# Nanobody Recognition of a DUF4864 Domain-Containing Protein: Substitutions at a Mixed Helix and Strand Surface

The target was a DUF4864 domain-containing protein from an Acidimicrobiaceae bacterium, and the binder was a nanobody. The chosen site posed a mixed chemical problem. Greasy side chains from helices and strands lay beside acidic groups, lysines and small polar residues, so a binder had to bury hydrophobic surface without leaving charged or polar groups unsatisfied. All structures and effects discussed here were computed by a prediction model; none has been confirmed by experiment.

Target sequence: MAPTTNPNETVMCIEPYKTAVHERILTQIASLRDGAYEQAREHASESFKSSVDVAGFREIIESGFPFLAENQSVAFGRCRINDGTATVEVRFGEEPAITLVYFLVQSDNRWWIDGASPAVDGLADKIESS

Starting nanobody sequence: QVQLVESGGGLVQAGGSLRLSCAASGSTLLIYAVGWYRQAPGKERELVAAIMTYGTITYYADSVKGRFTISRDNAKNTVYLQMNSLKPEDTAVYYCAAVTYSDNKAYWGQGTQVTVSS

The predicted pose of the binder on its target:
């Protein structure tokens, strides 16, 4: 795979970006498993944080994603990058597995979690492929 | 539960502009994405634009890129679709839909008619 890409094309993640986005996600999950919601929120993009305070972040996790704070296996799937944005499939557990798509943005040469959605809804699929 | 109300539709000449609004109420903190769909008579409903409620991620159909802009005002729980350089082909009923973290339900508005005359 060529290392250079057209900035308007979605391509598979290459190093060092693949490792960087995986590490961001794992570090946030570790904070959630420790109950450290303030610390976990700091891995999110500034845009996300401007919209969601710590209490709101906690409610989102507890209401929609409680499995993130549980002792579940974590496996990475497809990773795609397009001009400073990335999507990463992340599977939790094994039978049944729950799959999320994490959206990340690059700022200050670092990757930040901009959001996540269930992988099977049609809207998330449209966003991922754009 | 989430309720959505669209507004801003109407009749406009080709080349004109309209701004649609989708106001959400209820459990709005749990909405993670809002999409604008359209359906012309005799055609299937199609996704036109979408925005993640948090963060910066957006989507646009190729047919509207460069002409339509989706945005949000979280303080008002409202998502907007700014439609510029309108064409007769954009004539449709426009619907907003929201998806939430807490259930596998899409919530739909009642739709707003957009008619672009030549």

In the starting model, binder Tyr101 in CDR3 lay against target Ile60 and Phe65, while binder Tyr54 in CDR2 reached target Phe48, Ser51, Val52 and Ile60. Binder Met52 and Ile57, also in CDR2, covered target Phe103. Polar contacts came from binder Thr56, hydrogen-bonded to target Asp114, and from the backbone of binder Gly55, bonded to target Ser47. Each design below was compared with the running best, which at first was this starting nanobody.

## 1. Ile57 to Arg

After the substitution of Ile57 to Arg in CDR2, the binder was predicted to hold on to the target about as tightly as the running best did. Ile57 had rested on target Phe103; Arg57 kept that contact and added target Ile127. The backbone of binder Thr58 also gained a hydrogen bond to target Ser130. The long carbon portion of arginine may have replaced the lost hydrophobic surface. The substitution was not carried forward.

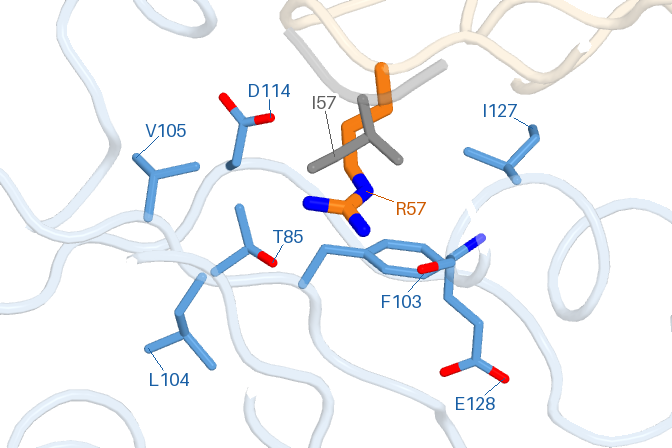
Binder Ile57 to Arg, with the old side chain in gray, the new one in orange and target residues, including Phe103, Asp114 and Ile127, in blue. Throughout, dashed lines are the polar contacts of just the one model drawn; a bond that most other predictions lack is treated as absent in the text.

## 2. Thr28 to Val, Met52 to Arg, Ser102 to Asn and Lys105 to Tyr

What these four substitutions produced together, where the target is concerned, was weaker predicted binding. Before the change, binder Met52 covered target Phe103 and Ile127, and binder Ser102 made only slight contact with target Ser63. Thr28 and Lys105 had no lasting contact with the target. The model could not place the new design reliably, so no new contacts can be described. Losing the nonpolar Met52 side chain may have contributed, but the joint test cannot assign the loss to any one substitution. The starting nanobody remained the running best.

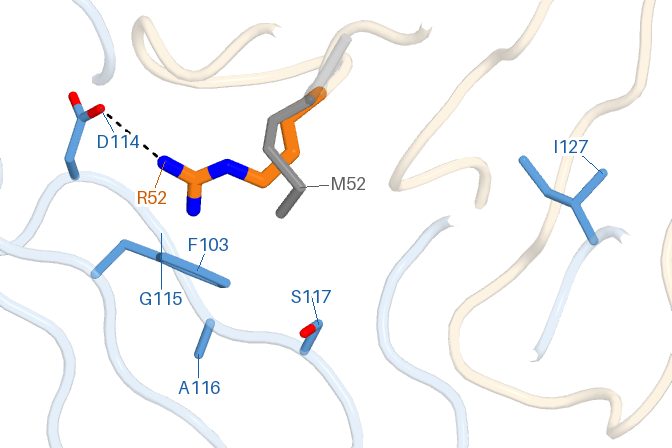
Binder Met52 to Arg, shown with target residues including Phe103, Ser117 and Ile127.

## 3. Gly55 to Gln

Model output for Gly55 to Gln in CDR2: impaired predicted binding to the target. Gly55 had no side chain to accommodate, and its backbone made a hydrogen bond to target Ser47. With glutamine there, the model gave no dependable placement from which new contacts could be read. A plausible reason is size: the added side chain may have needed room that this close approach did not offer. Gly55 was retained.

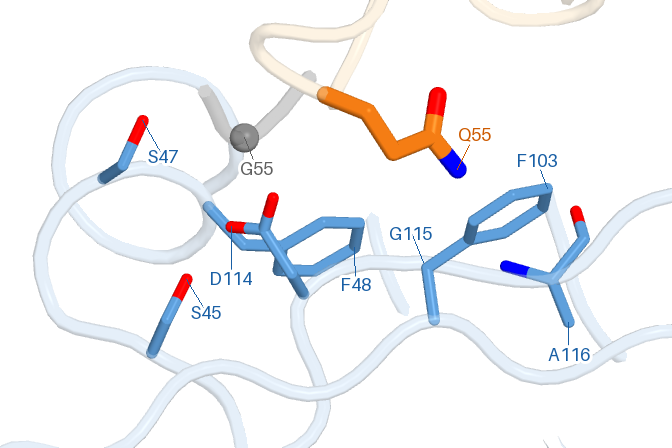
Binder Gly55 to Gln, shown with target residues including Ser47, Phe48, Phe103 and Asp114.

## 4. Val99 to Lys

After the substitution of Val99 to Lys in CDR3, the binder was predicted to hold on to the target more tightly than the running best did. Val99 had made only marginal contact with target Leu123. Lys99 instead lay against target Asp121 and formed a salt bridge with it. The pairing of opposite charges offers a likely reason for the gain. Lys99 was carried forward, and this design became the running best.

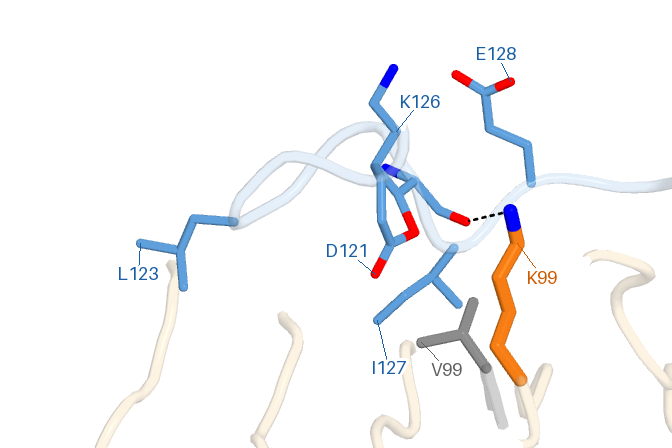
Binder Val99 to Lys, shown with target residues including Asp121, Leu123 and Lys126.

## 5. Thr53 to Arg

What Thr53 to Arg in CDR2 produced, where the target is concerned, was far weaker predicted binding. Thr53 had no lasting contact with the target in the running best, and Arg53 could not be placed with confidence. The contacts therefore do not explain the size of the loss. It does show that a position without an obvious target contact is not necessarily free to change. Thr53 was kept.

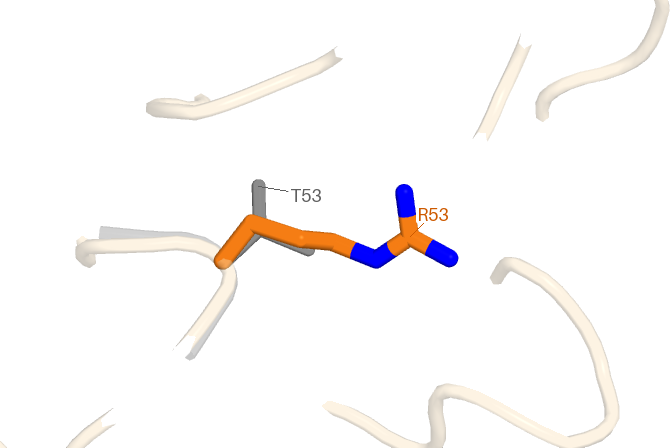
Binder Thr53 to Arg, with no target residue close enough to be drawn.

## 6. Tyr101 to Arg

Model output for Tyr101 to Arg in CDR3: severely impaired predicted binding to the target. Tyr101 had laid its aromatic ring against target Ile60 and Phe65, a largely hydrophobic patch. No trustworthy arrangement emerged for Arg101. The likely cost was the exchange of an aromatic surface for a charged side chain beside nonpolar residues. The running best kept Tyr101.

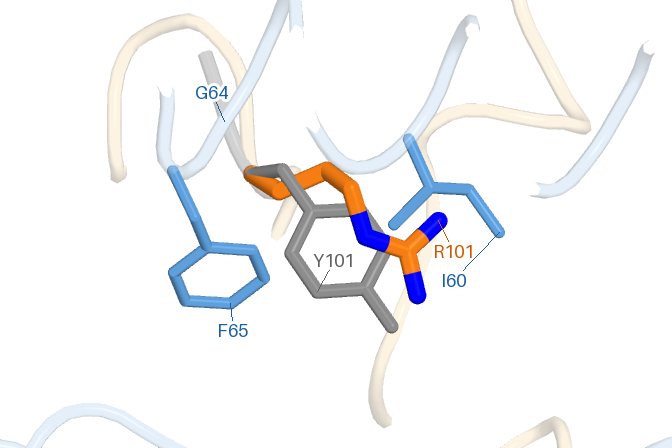
Binder Tyr101 to Arg, with the variant laid onto the earlier design's pose and target Ile60, Gly64 and Phe65 drawn.

## 7. Thr56 to Ser

After the substitution of Thr56 to Ser in CDR2, the binder was predicted to hold on to the target more tightly than the running best did. Serine preserved both the backbone and the side-chain hydrogen bonds to target Asp114. Nearby, the backbone of binder Gly55 now bonded to target Ser51. Binder Asn74 lost its hydrogen bond to that same serine, and binder Lys99 lost its salt bridge with target Asp121, though it still lay against that residue. These mixed changes do not account for the gain. Ser56 joined Lys99 in the new running best.

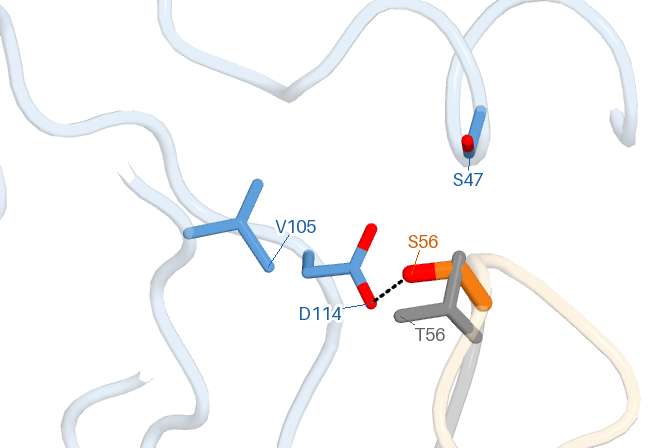
Binder Thr56 to Ser, shown with target Ser47, Val105 and Asp114.

## 8. Leu29 to Thr

What Leu29 to Thr in CDR1 produced, where the target is concerned, was essentially unaltered predicted binding. Leu29 had touched target Glu59 and Ile60; the smaller, more polar Thr29 kept only the contact with Glu59. The hydrophobic contact with Ile60 may therefore have contributed little at this position. Leu29 stayed in the running best.

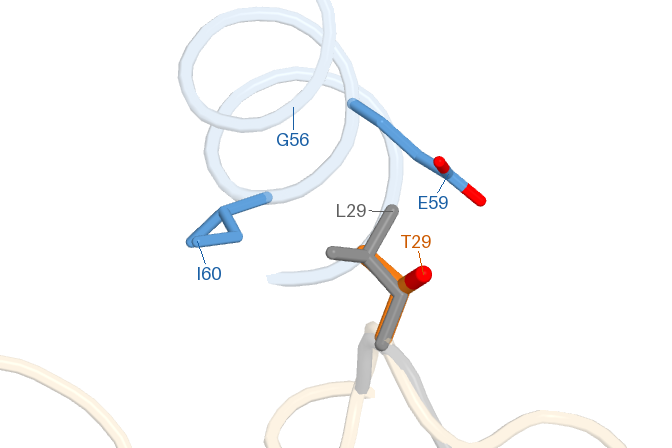
Binder Leu29 to Thr, shown with target Gly56, Glu59 and Ile60.

## 9. Ile57 to Leu

Model output for Ile57 to Leu in CDR2: impaired predicted binding to the target. Both side chains lay against target Phe103 and Ile127, and both were hydrophobic and of similar size. The contacts give no reason for the loss, and a close chemical resemblance did not make the two residues interchangeable in the model. Ile57 was retained.

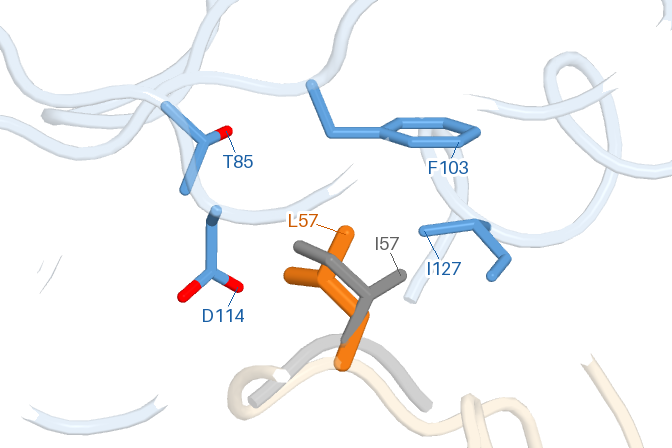
Binder Ile57 to Leu, shown with target residues including Phe103, Asp114 and Ile127.

## 10. Lys99 to Glu

After the substitution of Lys99 to Glu in CDR3, the binder was predicted to hold on to the target more loosely than the running best did. Lys99 had rested against target Asp121. Glu99 turned to target Gly122 and Leu123, and its side chain hydrogen-bonded to the backbone of Leu123. Binder Ala33, Tyr37 and Leu47 also gained contact with Leu123, but binder Tyr32 lost its hydrogen bond to Asp121 and binder Tyr59 its contact with target Lys126. Placing a negative charge near acidic Asp121 plausibly outweighed the gains. Lys99 remained.

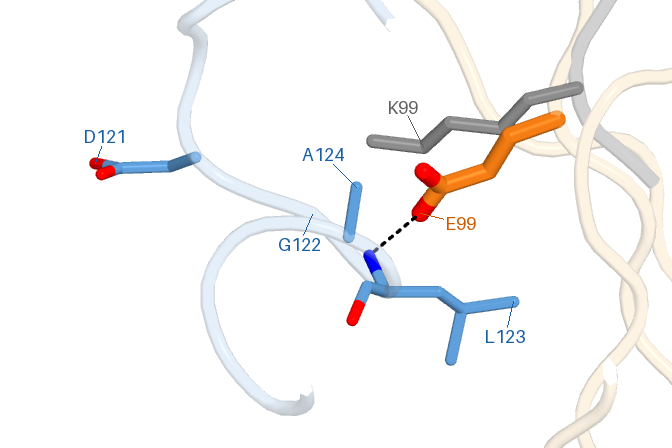
Binder Lys99 to Glu, shown with target Asp121, Gly122, Leu123 and Ala124.

## 11. Ala50 to Leu, Ile57 to Arg, Thr58 to Arg and Ala106 to Asp

What these four substitutions produced together, where the target is concerned, was tighter predicted binding. Leu50 settled against target Leu123, which Ala50 had only grazed. Arg57 kept the contacts with target Phe103 and Ile127 and added Thr85. The backbone of Arg58 hydrogen-bonded to target Ser130, whereas Asp106, like Ala106 before it, had no lasting target contact. Elsewhere, binder Met52 gained Ile127 and Lys99 gained Leu123, while Tyr59 lost Ser130. Larger nonpolar surface at position 50 may have helped, but the gain belongs to the combination. All four substitutions were carried forward.

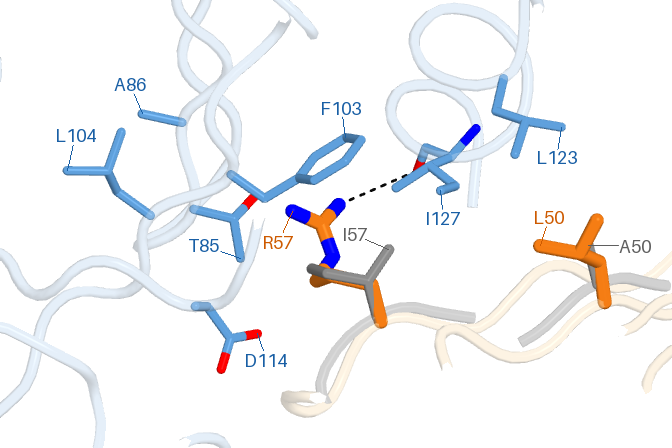
Binder Ile57 to Arg and Ala50 to Leu, shown with target residues including Thr85, Phe103, Leu123 and Ile127.

## 12. Tyr59 to Gln

Model output for Tyr59 to Gln in CDR2: impaired predicted binding to the target. Tyr59 had lain against target Lys126. Gln59 contacted both Lys126 and Ile127, hydrogen-bonded to their backbones and formed another hydrogen bond with target Ser129. This richer set of contacts did not bring a predicted gain; the loss of tyrosine's aromatic surface may have mattered more. Tyr59 was kept.

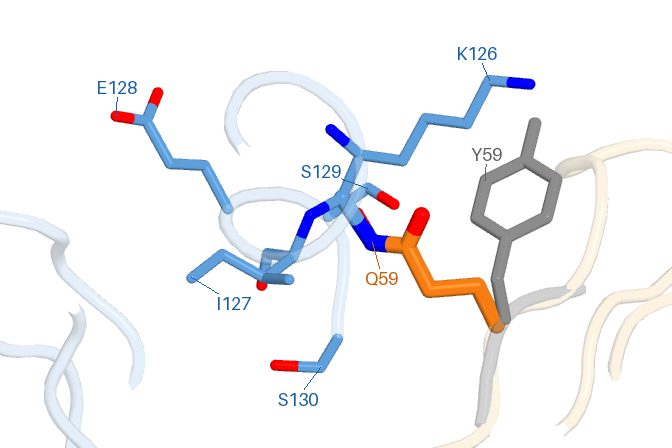
Binder Tyr59 to Gln, shown with target residues including Lys126, Ile127 and Ser129.

## 13. Gly55 to Leu, Arg58 to Lys, Tyr59 to Trp and Tyr101 to Glu

After these four substitutions, the binder was predicted to hold on to the target far more loosely than the running best did. The earlier model had backbone hydrogen bonds from Gly55 to target Ser51 and from Arg58 to target Ser130, with Tyr59 against Lys126 and Tyr101 against Ile60 and Phe65. The new design had no reliable placement. Bulk at position 55 and a charge in place of the Tyr101 ring are both plausible causes, but their shares cannot be separated. None of the four was carried forward.

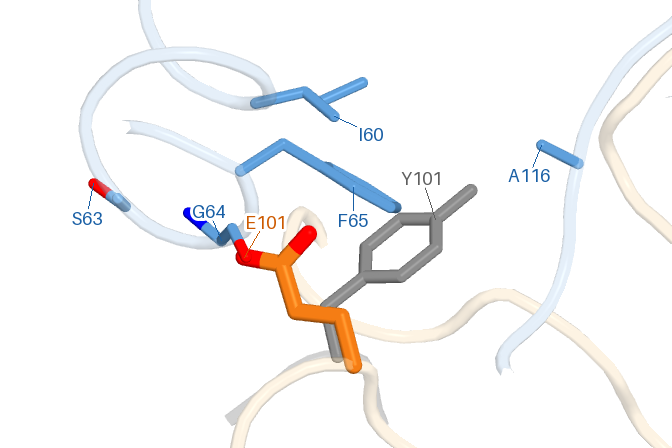
Binder Tyr101 to Glu, with the variant laid onto the earlier design's pose and target residues including Ile60 and Phe65 drawn.

## 14. Gly55 to Ala

What Gly55 to Ala in CDR2 produced, where the target is concerned, was far weaker predicted binding. The backbone hydrogen bond to target Ser51 disappeared, and Ala55 made only faint contact with target Phe103 and Asp114. Binder Lys99 also lost its contact with Leu123. Even alanine's small side chain may have been too large for this close approach. The running best retained Gly55.

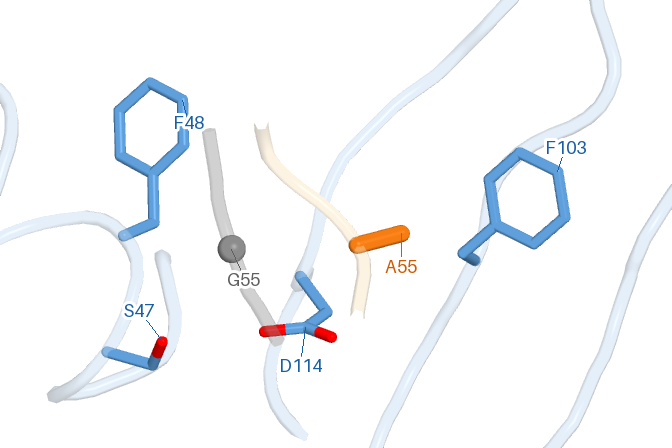
Binder Gly55 to Ala, shown with target Ser47, Phe48, Phe103 and Asp114.

## 15. Tyr32 to Trp

Model output for Tyr32 to Trp in CDR1: essentially unaltered predicted binding to the target. Both residues lay against target Ser117 and Pro118. Trp32 gave up the contact and hydrogen bond with Asp121 but reached Leu123. Binder Leu50 gained Ile127, and Tyr101 gained Pro118 and a side-chain hydrogen bond to the backbone of Ala116; Leu47 lost Lys126. Retaining an aromatic ring may have helped offset the lost polar contact. Tyr32 was kept.

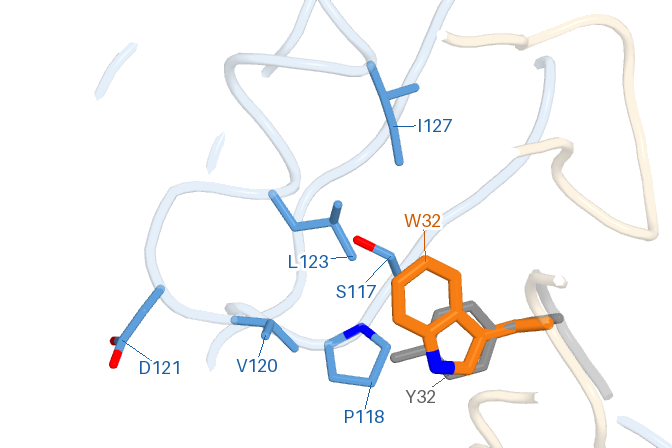
Binder Tyr32 to Trp, shown with target residues including Ser117, Pro118, Asp121 and Leu123.

## The overall best design and what the site favors

The overall best was the design from section 11, carrying Leu50, Ser56, Arg57, Arg58, Lys99 and Asp106. It was predicted to bind far better than the starting nanobody, and its modelled interface was confident.

Final nanobody sequence: QVQLVESGGGLVQAGGSLRLSCAASGSTLLIYAVGWYRQAPGKERELVALIMTYGSRRYYADSVKGRFTISRDNAKNTVYLQMNSLKPEDTAVYYCAAKTYSDNKDYWGQGTQVTVSS

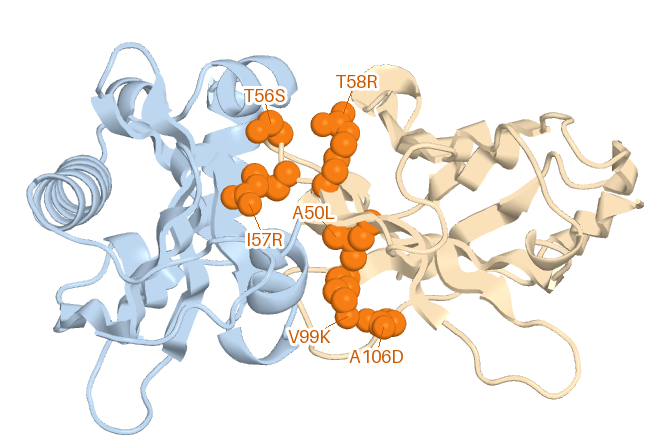
The whole final complex, with the target in pale blue, the binder in pale orange and the side chains that differ from the start as orange spheres.

The predictions favored an aromatic residue at binder position 101, against target Ile60 and Phe65: arginine there was strongly disfavored, and glutamate fared badly within a combination. Position 55 called for glycine, whose backbone could approach the target serines; glutamine and alanine each weakened predicted binding, as did a set containing leucine. At position 56, a small hydroxyl side chain suited target Asp114, with serine preferred to threonine.

Near target Asp121, lysine at position 99 was favored over valine and glutamate, although its salt bridge did not persist in the final model. Tyrosine at position 59 was preferred to glutamine, while position 32 accepted either tyrosine or tryptophan. At position 57, arginine was neutral alone and compatible with a favorable combination, whereas leucine was disfavored. Leucine at position 50 offered contact with target Leu123, but its separate value remains unknown. Finally, the predictions favored leaving Thr53 unchanged, a warning that direct contacts alone do not reveal every constraint.